# Point mutations in a minibinder against ribosomal protein bS6

The binding site on small ribosomal subunit protein bS6, from Pseudomonadota, mixes exposed nonpolar side chains with charged ones, many of them arginines, across strands, loops and a helix. A binder has to cover the nonpolar surface while leaving polar groups either paired or open to water. The 73-residue minibinder examined here meets the site with its second and third helices. All structures and binding effects are computed predictions, not measurements.

Target sequence: MRHYEIVFLVHPDQSEQVPAMIERYRSSIEGADGKIHRLEDWGRRQLAYQINKVHKAHYVLMNIECGQETLDEIENAFRFNDAVIRHLTIRRDEAVTEPSPLAKSKEEREERSERRPPASSESESQESADEDEAESDDAEG

Starting binder sequence: GLLERFYAYALEKARGLPLARDMSRAFYKQMKDVQRRHSPGEAERILREEAAIFLPMLQDVAYVERLEREARQ

In silico complex, binder last:
């Protein structure tokens, strides 16, 4: 088994399907003795550049441990599902379990003084615990 | 080489952004493995195809990460 990091983007009109997609992938992974080490639903986010005439996408990050057969199954599911507009798979050397900086953004930094509403999710902040950058931030070129 | 240029570009976009930088390192390692498993011509073809997917995705992820970090200020 190997470790993979997958980011996939779902068409914003199909955001409501994301939980079901995640459960299907979870079943495939865990049913073949794989593991999901990190799963983050980043929600709808602005794209830096338009894809297929949309300016937002629903982002999901997952770090999984699985065999090649399971990975092929998941990537085939991405290709078959028209709601998935992009996906990226990167092999990692180890399990990644720490929440990403995006999951740790300062959503809980609200001061008591003023917390306005629109109450829905304002993308302000998420408490970050400690995302050390480690020492490895040099480029190898 | 071409991979090192894509990697340098990715690291510049990921400056100050831990998630984007980790993804860039993982992409680099994955493409080094491709270079070991394939002929030079085929490895270059795969690299160009994978970079065409990775670099726009990285740019989008880095953009979101930057906005979220700035909101933490």
């Amino acid at each position: 088994m190997r470790h993979y990091e997958i980011v996939f983007l779902v068409h914003p009109d199909q955001s409501e399907q994301v939980p079901a997609m995640i459960e299907r992938y979870r079943s495939s992974i865990e049913g073949a003795d794989g593991k999901i080490h990190r799963l983050e639903d980043w929600g709808r986010r602005q794209l830096a550049y338009q894809i297929n005439k949309v300016h937002k996408a629903h982002y999901v990050l997952m770090n999984i441990e699985c065999g090649q057969e399971t990975l092929d199954e998941i990537e085939n599911a991405f290709r078959f599902n028209d709601a998935v507009i992009r996906h990226l798979t990167i092999r990692r050397d180890e399990a990644v379990t720490e929440p990403s900086p995006l999951a740790k953004s300062k959503e809980e930094r609200e001061e008591r003084s003023e917390r306005r509403p629109p109450a829905s999710s304002e993308s302000e902040s998420q408490e970050s615990a400690d995302e050390d950058e480690a020492e490895s931030d040099d480029a190898e070129g | 080489g071409l991979l090192e240029r894509f990697y340098a570009y990715a690291l510049e976009k990921a400056r100050g952004l831990p998630l984007a930088r980790d993804m860039s390192r993982a992409f680099y390692k994955q493409m080094k493995d491709v270079q070991r498993r394939h002929s030079p011509g085929e490895a270059e073809r795969i690299l160009r195809e994978e970079a065409a997917i990775f670099l726009p995705m990285l740019q989008d992820v880095a953009y979101v990460e930057r906005l979220e970090r700035e909101a933490r200020q």

Each variant carries one binder mutation and is compared with its parent, the best design up to that point.

## E65Y

Binder E65, on helix 3, only grazes target P101 and L102. Swapping in E65Y is predicted to leave binding about equally good, and the starting design remains the parent. The tyrosine rests against target P101, while the binder shifts and its L19 loses contact with target S100, P101 and L102. The rearrangement appears to bring no net benefit.

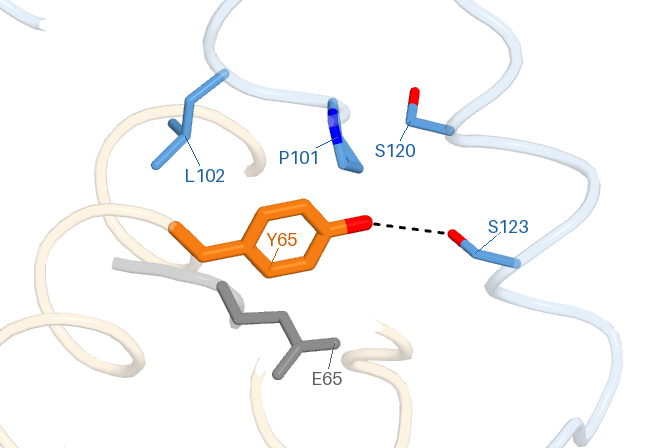
E65Y is shown with the old side chain in gray, the new one in orange, and target residues, including P101 and L102, in blue. Throughout, dashed lines are the polar contacts of just the one model drawn; only those that persist from model to model count as bonds in the text.

## M57Q

Binder M57, on helix 3, lies against V7, L9, R86 and L88 of the target's strands. Carrying M57Q, the binder is expected to interact far more weakly than the parent. No reliable bound arrangement emerges. Glutamine is close to methionine in size, so the likely fault is a polar amide on a largely nonpolar patch.

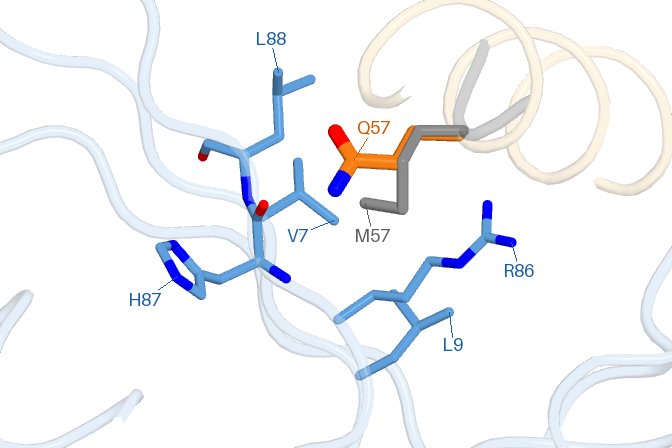
M57Q is overlaid on the parent's pose beside target V7, L9, R86 and L88.

## D60W

Binder D60, on helix 3, contacts target Y59. Predicted binding after D60W is far worse than that of the parent. The variant cannot be placed on the target with confidence, plausibly because the indole is too large for the space beside target Y59.

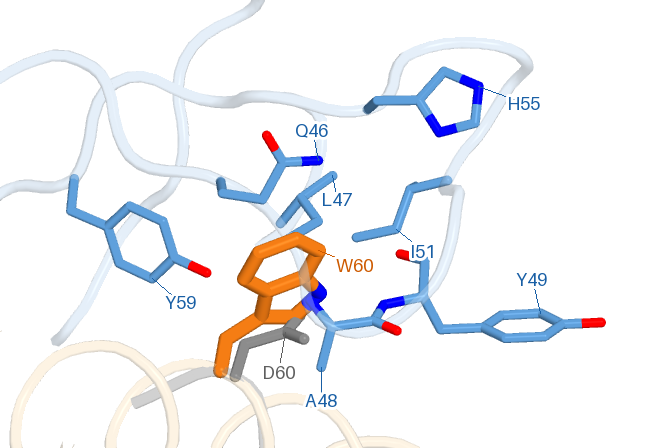
D60W is overlaid on the parent's pose near target L47, A48, Y49 and Y59.

## E65M

E65M replaces the binder glutamate that lightly touches target P101 and L102. Judged against the parent, it confers greatly improved predicted binding, and this variant becomes the parent.

The methionine settles against both target residues. Elsewhere, binder L67 meets target Q46 and binder R72 forms a salt bridge with target E108, while binder L19 gives up the same contacts as in E65Y. A flexible nonpolar chain probably fits this proline and leucine surface better than a carboxylate or a rigid tyrosine ring.

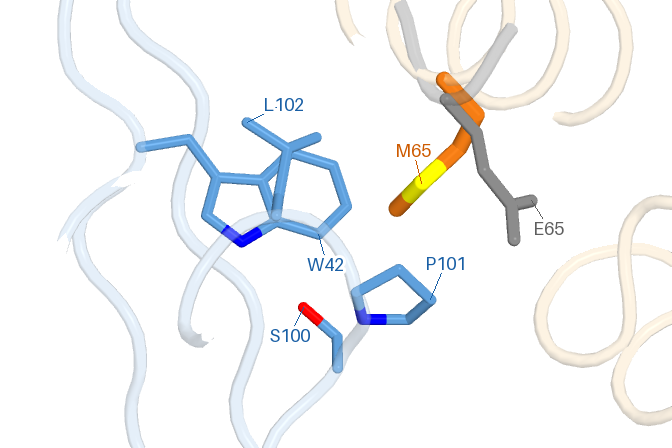
E65M is shown with target W42, S100, P101 and L102.

## M23I

Binder M23, on helix 2, rests on target I90. When the M23I variant is set against the parent, its modelled binding is far inferior. The isoleucine contacts target E5 instead, and binder F27 takes up contact with target I90. The shorter, branched side chain may lack the reach to cover the strand as methionine does.

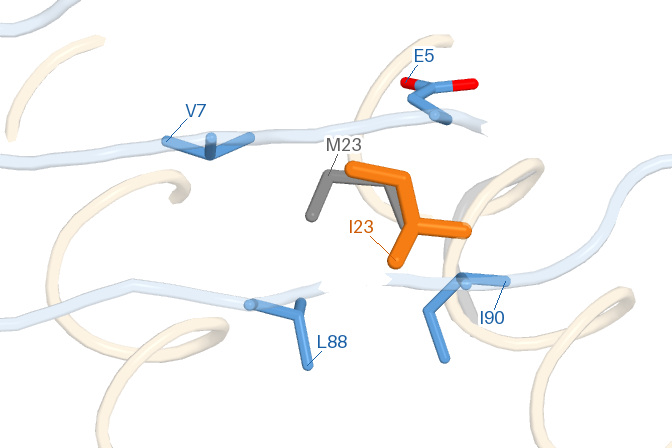
M23I is shown with target E5, V7, L88 and I90.

## F54W

Binder F54, on helix 3, covers target L88 and I90. For the F54W variant, the computed result is a large loss of binding relative to the parent. Tryptophan touches the same residues, and binder D22 gains a salt bridge with target R92, so the contacts do not explain the loss. The larger ring may simply fit less well.

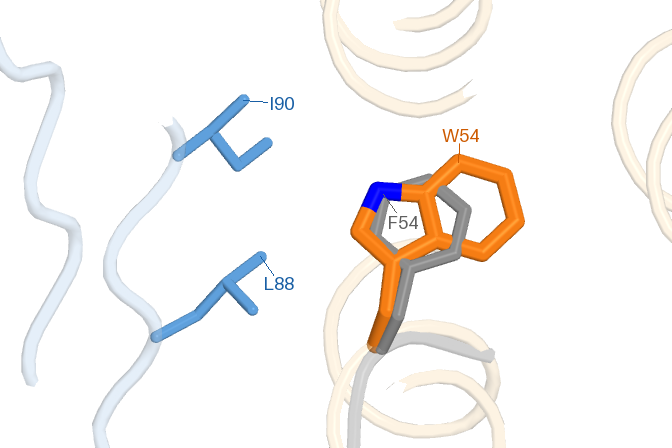
F54W is shown with target L88 and I90.

## E68K

Binder E68, on helix 3, forms salt bridges with target R45 and R109 and lies against target L102 and S105. Swapping in E68K is predicted to give a much weaker binder. Its placement on the target is uncertain. Reversing the charge probably turns attraction to the arginines into repulsion.

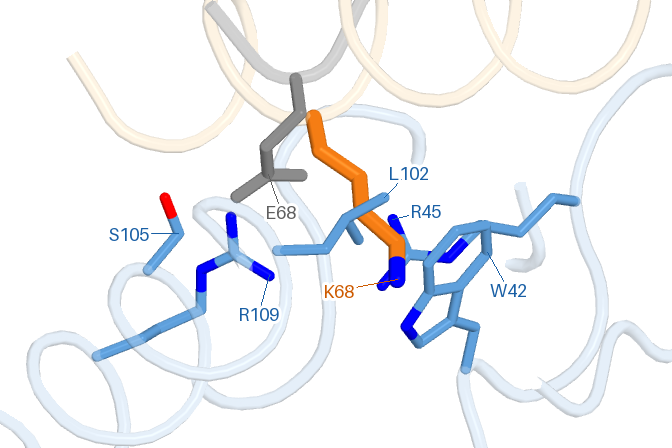
E68K is overlaid on the parent's pose near target R45, L102, S105 and R109.

## D60F

In the current parent, binder D60 contacts target L47 and Y59, hydrogen-bonds to the backbone of target A48 and forms a salt bridge with target R86. Carrying D60F, the binder has a far weaker predicted interaction than the parent. The modelled complex is too uncertain to assign contacts. A phenyl ring adds bulk and cannot keep the backbone hydrogen bond, and either may contribute.

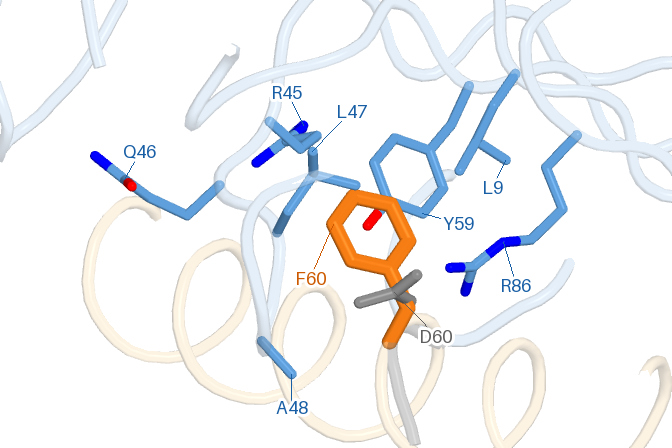
D60F is overlaid on the parent's pose near target L47, A48, Y59 and R86.

## R72F

Binder R72, near the end of helix 3, pairs with target E108. Expected binding after R72F is worse than that of the parent. The phenylalanine only brushes target S105 and E108, which suggests that this polar stretch of helix offers a nonpolar ring little in return for the lost salt bridge.

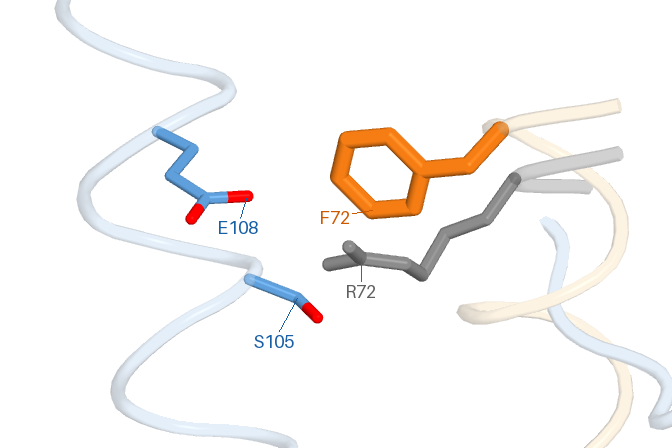
R72F is shown with target S105 and E108.

## Y63L

Binder Y63, on helix 3, lies along target Q46, L47 and A48. Judged against the parent, Y63L confers sharply diminished predicted binding. Of those residues, leucine reaches only A48. The broad aromatic side chain is probably needed to span this segment, where the target's strand passes into a loop.

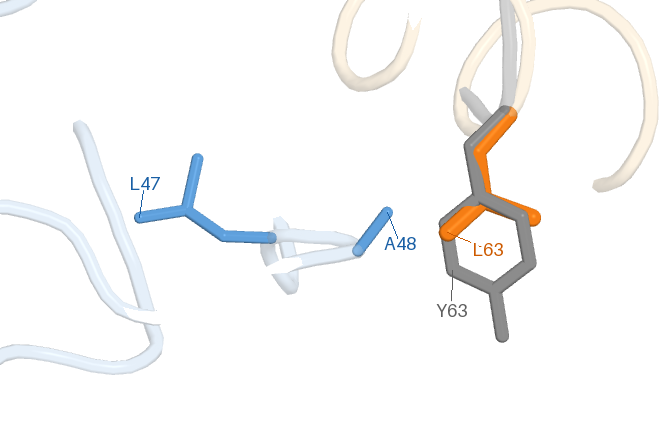
Y63L is shown with target L47 and A48, with the parent overlaid on the variant's pose.

## Q30K

Binder Q30, on helix 2, makes only light contact with target T89, I90 and R91 in the parent. Set against that parent, the Q30K variant is far inferior in computed binding. No dependable pose is obtained. Lysine may be repelled by target R91, and it may be a poor substitute for an amide that hydrogen-bonds to that residue's backbone in the starting design.

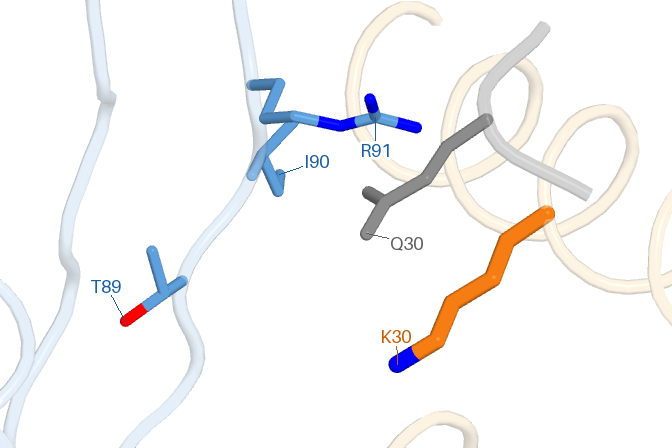
Q30K is shown with target T89, I90 and R91.

## Q59E

Binder Q59, on helix 3, sits at the margin of target A48 and Y49. When binding is examined for Q59E, the predicted result is a gain over the parent, and the mutation is carried forward with E65M. The glutamate touches the same residues just as lightly, so direct contacts do not account for the gain.

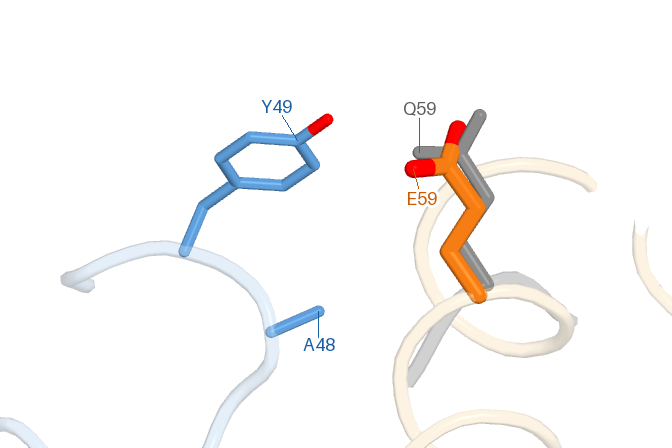
Q59E is shown with target A48 and Y49.

## D60L

Binder D60 still contacts target L47 and Y59 and keeps its polar links to the target's A48 backbone and R86. Swapping in D60L is expected to leave a far weaker binder. The pose shifts, leucine lies against target W42 and Y59, and binder M65 loses contact with target P101. Without a hydrogen-bonding group, this position probably cannot hold on to the target loop.

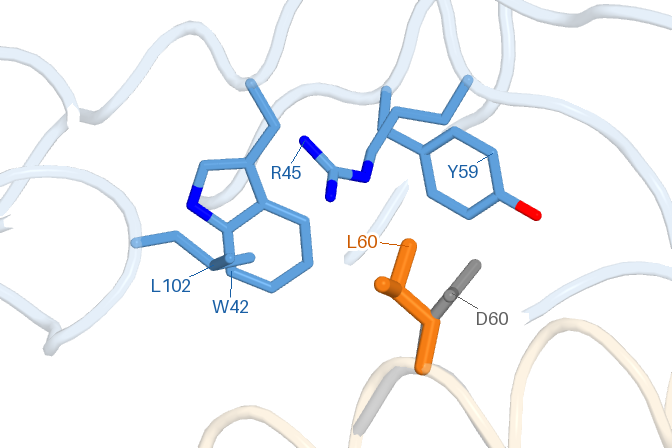
D60L is shown with target W42, R45, Y59 and L102, with the parent overlaid on the variant's pose.

## F27Y

Binder F27, on helix 2, has only a glancing contact with target I90. Carrying F27Y, the binder forms a modelled interaction that roughly matches that of the parent, which is retained. Tyrosine is equally peripheral, so its hydroxyl probably has little to act on. The salt bridge from binder R72 to target E108 is absent in this variant, at no evident cost.

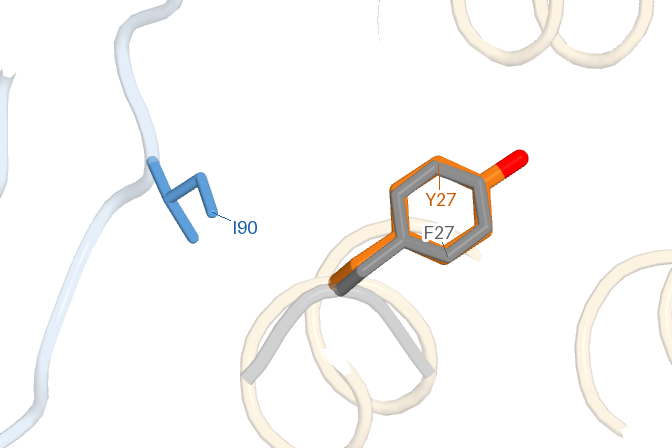
F27Y is shown with target I90.

## A26W

Binder A26, on helix 2, just reaches target I90, R91 and R92. Predicted binding after A26W is far worse than that of the parent. The variant has no well-defined position on the target. An indole in place of a methyl group probably keeps helix 2 from lying close to the target's strand.

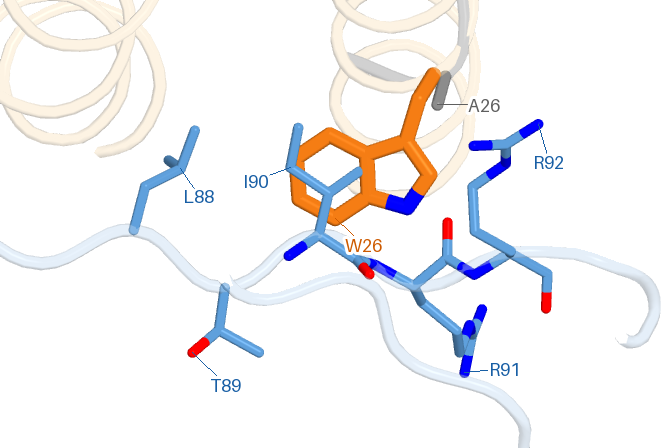
A26W is overlaid on the parent's pose near target I90, R91 and R92.

## D60H

D60H replaces the binder aspartate that engages target L47, Y59, R86 and the A48 backbone. Judged against the parent, it confers improved predicted binding, and it joins Q59E/E65M in the new parent.

Histidine keeps the backbone hydrogen bond and lies against target L47, A48, Y49, I51 and Y59. The salt bridge to target R86 is gone, so it appears dispensable. A compact polar ring probably succeeds by covering more of the loop while still hydrogen-bonding. Leucine and phenylalanine cannot form that bond, and tryptophan is much larger.

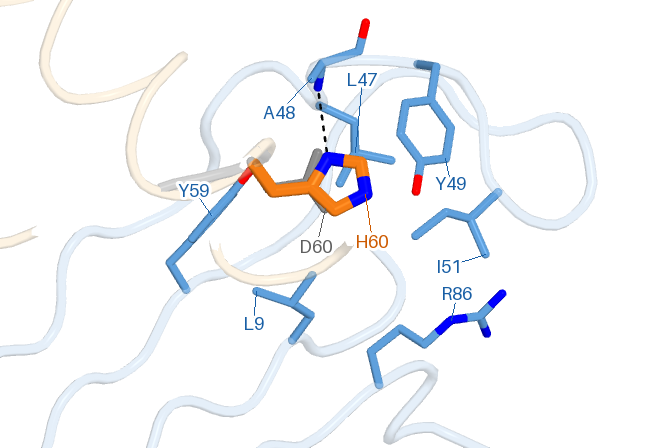
D60H is shown with target L47, A48, Y49, I51, Y59 and R86.

## E59V

Binder E59 skims target A48 and Y49. The E59V variant is set against the parent, and its predicted binding is essentially indistinguishable, so glutamate stays. Valine makes the same marginal contacts. Because a neutral side chain does about as well, the earlier gain from Q59E is hard to attribute to negative charge.

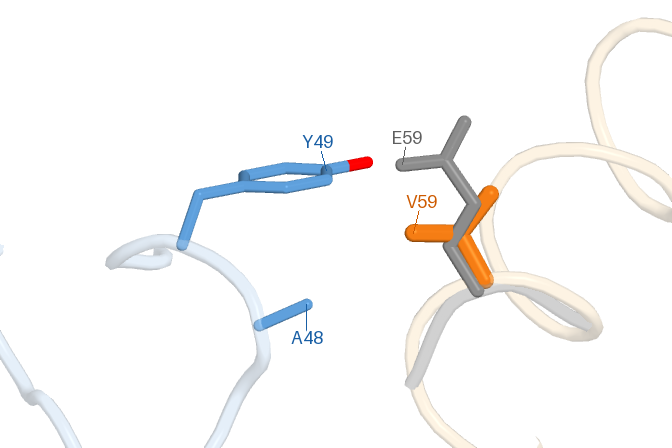
E59V is shown with target A48 and Y49.

## M65W

In the current parent, binder M65 rests against target L102. For M65W, the computed result is a loss of binding relative to the parent. Tryptophan contacts both P101 and L102 of the target, so wider contact alone does not help. Together with E65Y, this suggests that rigid aromatic rings adapt to the surface less well than methionine.

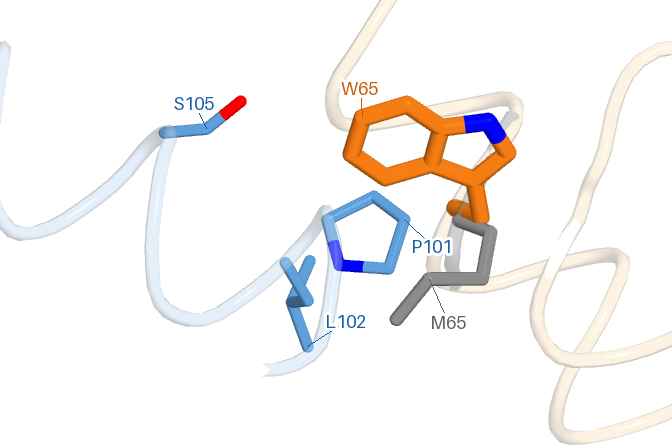
M65W is shown with target P101, L102 and S105, with the parent overlaid on the variant's pose.

## H60W

Binder H60 nestles among target L47, A48, Y49, I51 and Y59 and hydrogen-bonds to the A48 backbone. Swapping in H60W is predicted to leave a much weaker binder, so histidine is kept. As with D60W, no trustworthy complex results, consistent with a space that admits an imidazole but not an indole.

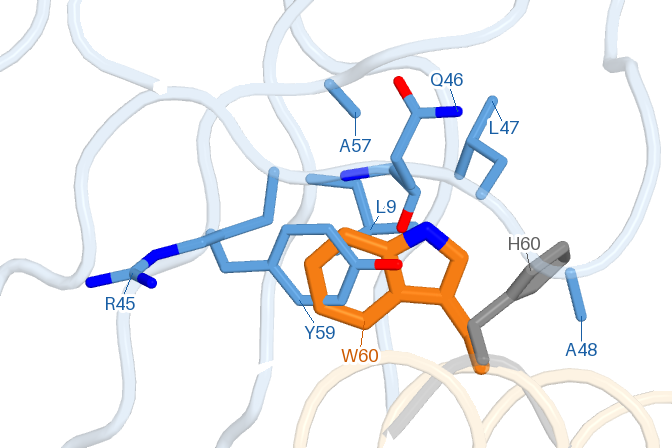
H60W is overlaid on the parent's pose near target Q46, L47, A48 and Y59.

## Q59E/D60H/E65M

The best design of the series carries Q59E/D60H/E65M. Its predicted binding is far better than that of the starting design, and its interface is modelled with confidence.

Final binder sequence: GLLERFYAYALEKARGLPLARDMSRAFYKQMKDVQRRHSPGEAERILREEAAIFLPMLEHVAYVMRLEREARQ

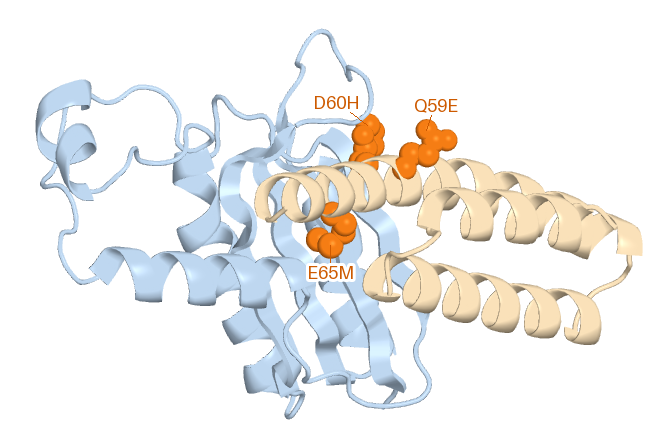
The final complex is shown with the target in pale blue, the binder in pale orange and the Q59E/D60H/E65M side chains as orange spheres.

## What the predictions favor

The predictions favor a binder that covers the target's strands with nonpolar side chains of the right shape. Binder M57 lies on target V7, L9 and L88, binder F54 on target L88 and I90, and binder M23 on target I90. Added polarity at 57, a larger ring at 54 and branching at 23 each carry a large predicted penalty.

At the target segment from Q46 to I51, binder position 60 does best with a compact side chain that hydrogen-bonds to the backbone, histidine ahead of aspartate. Purely nonpolar or very large residues fare badly there. Binder position 63 favors tyrosine over the smaller leucine, and position 65, facing target L102, favors flexible methionine over glutamate or an aromatic ring.

Around these contacts, the favored charges complement the target. Binder E68 pairs with target R45, and binder R72 suits the polar surface at target S105 and E108, although its salt bridge does not appear essential. On binder helix 2, small A26 and neutral, polar Q30 are preferred. Binder positions 27 and 59 are peripheral and allow some variation, with glutamate or valine favored over glutamine at 59. The predictions argue against lysine facing the target's arginines from binder position 30 or 68, and against tryptophan at 26, 54, 60 or 65.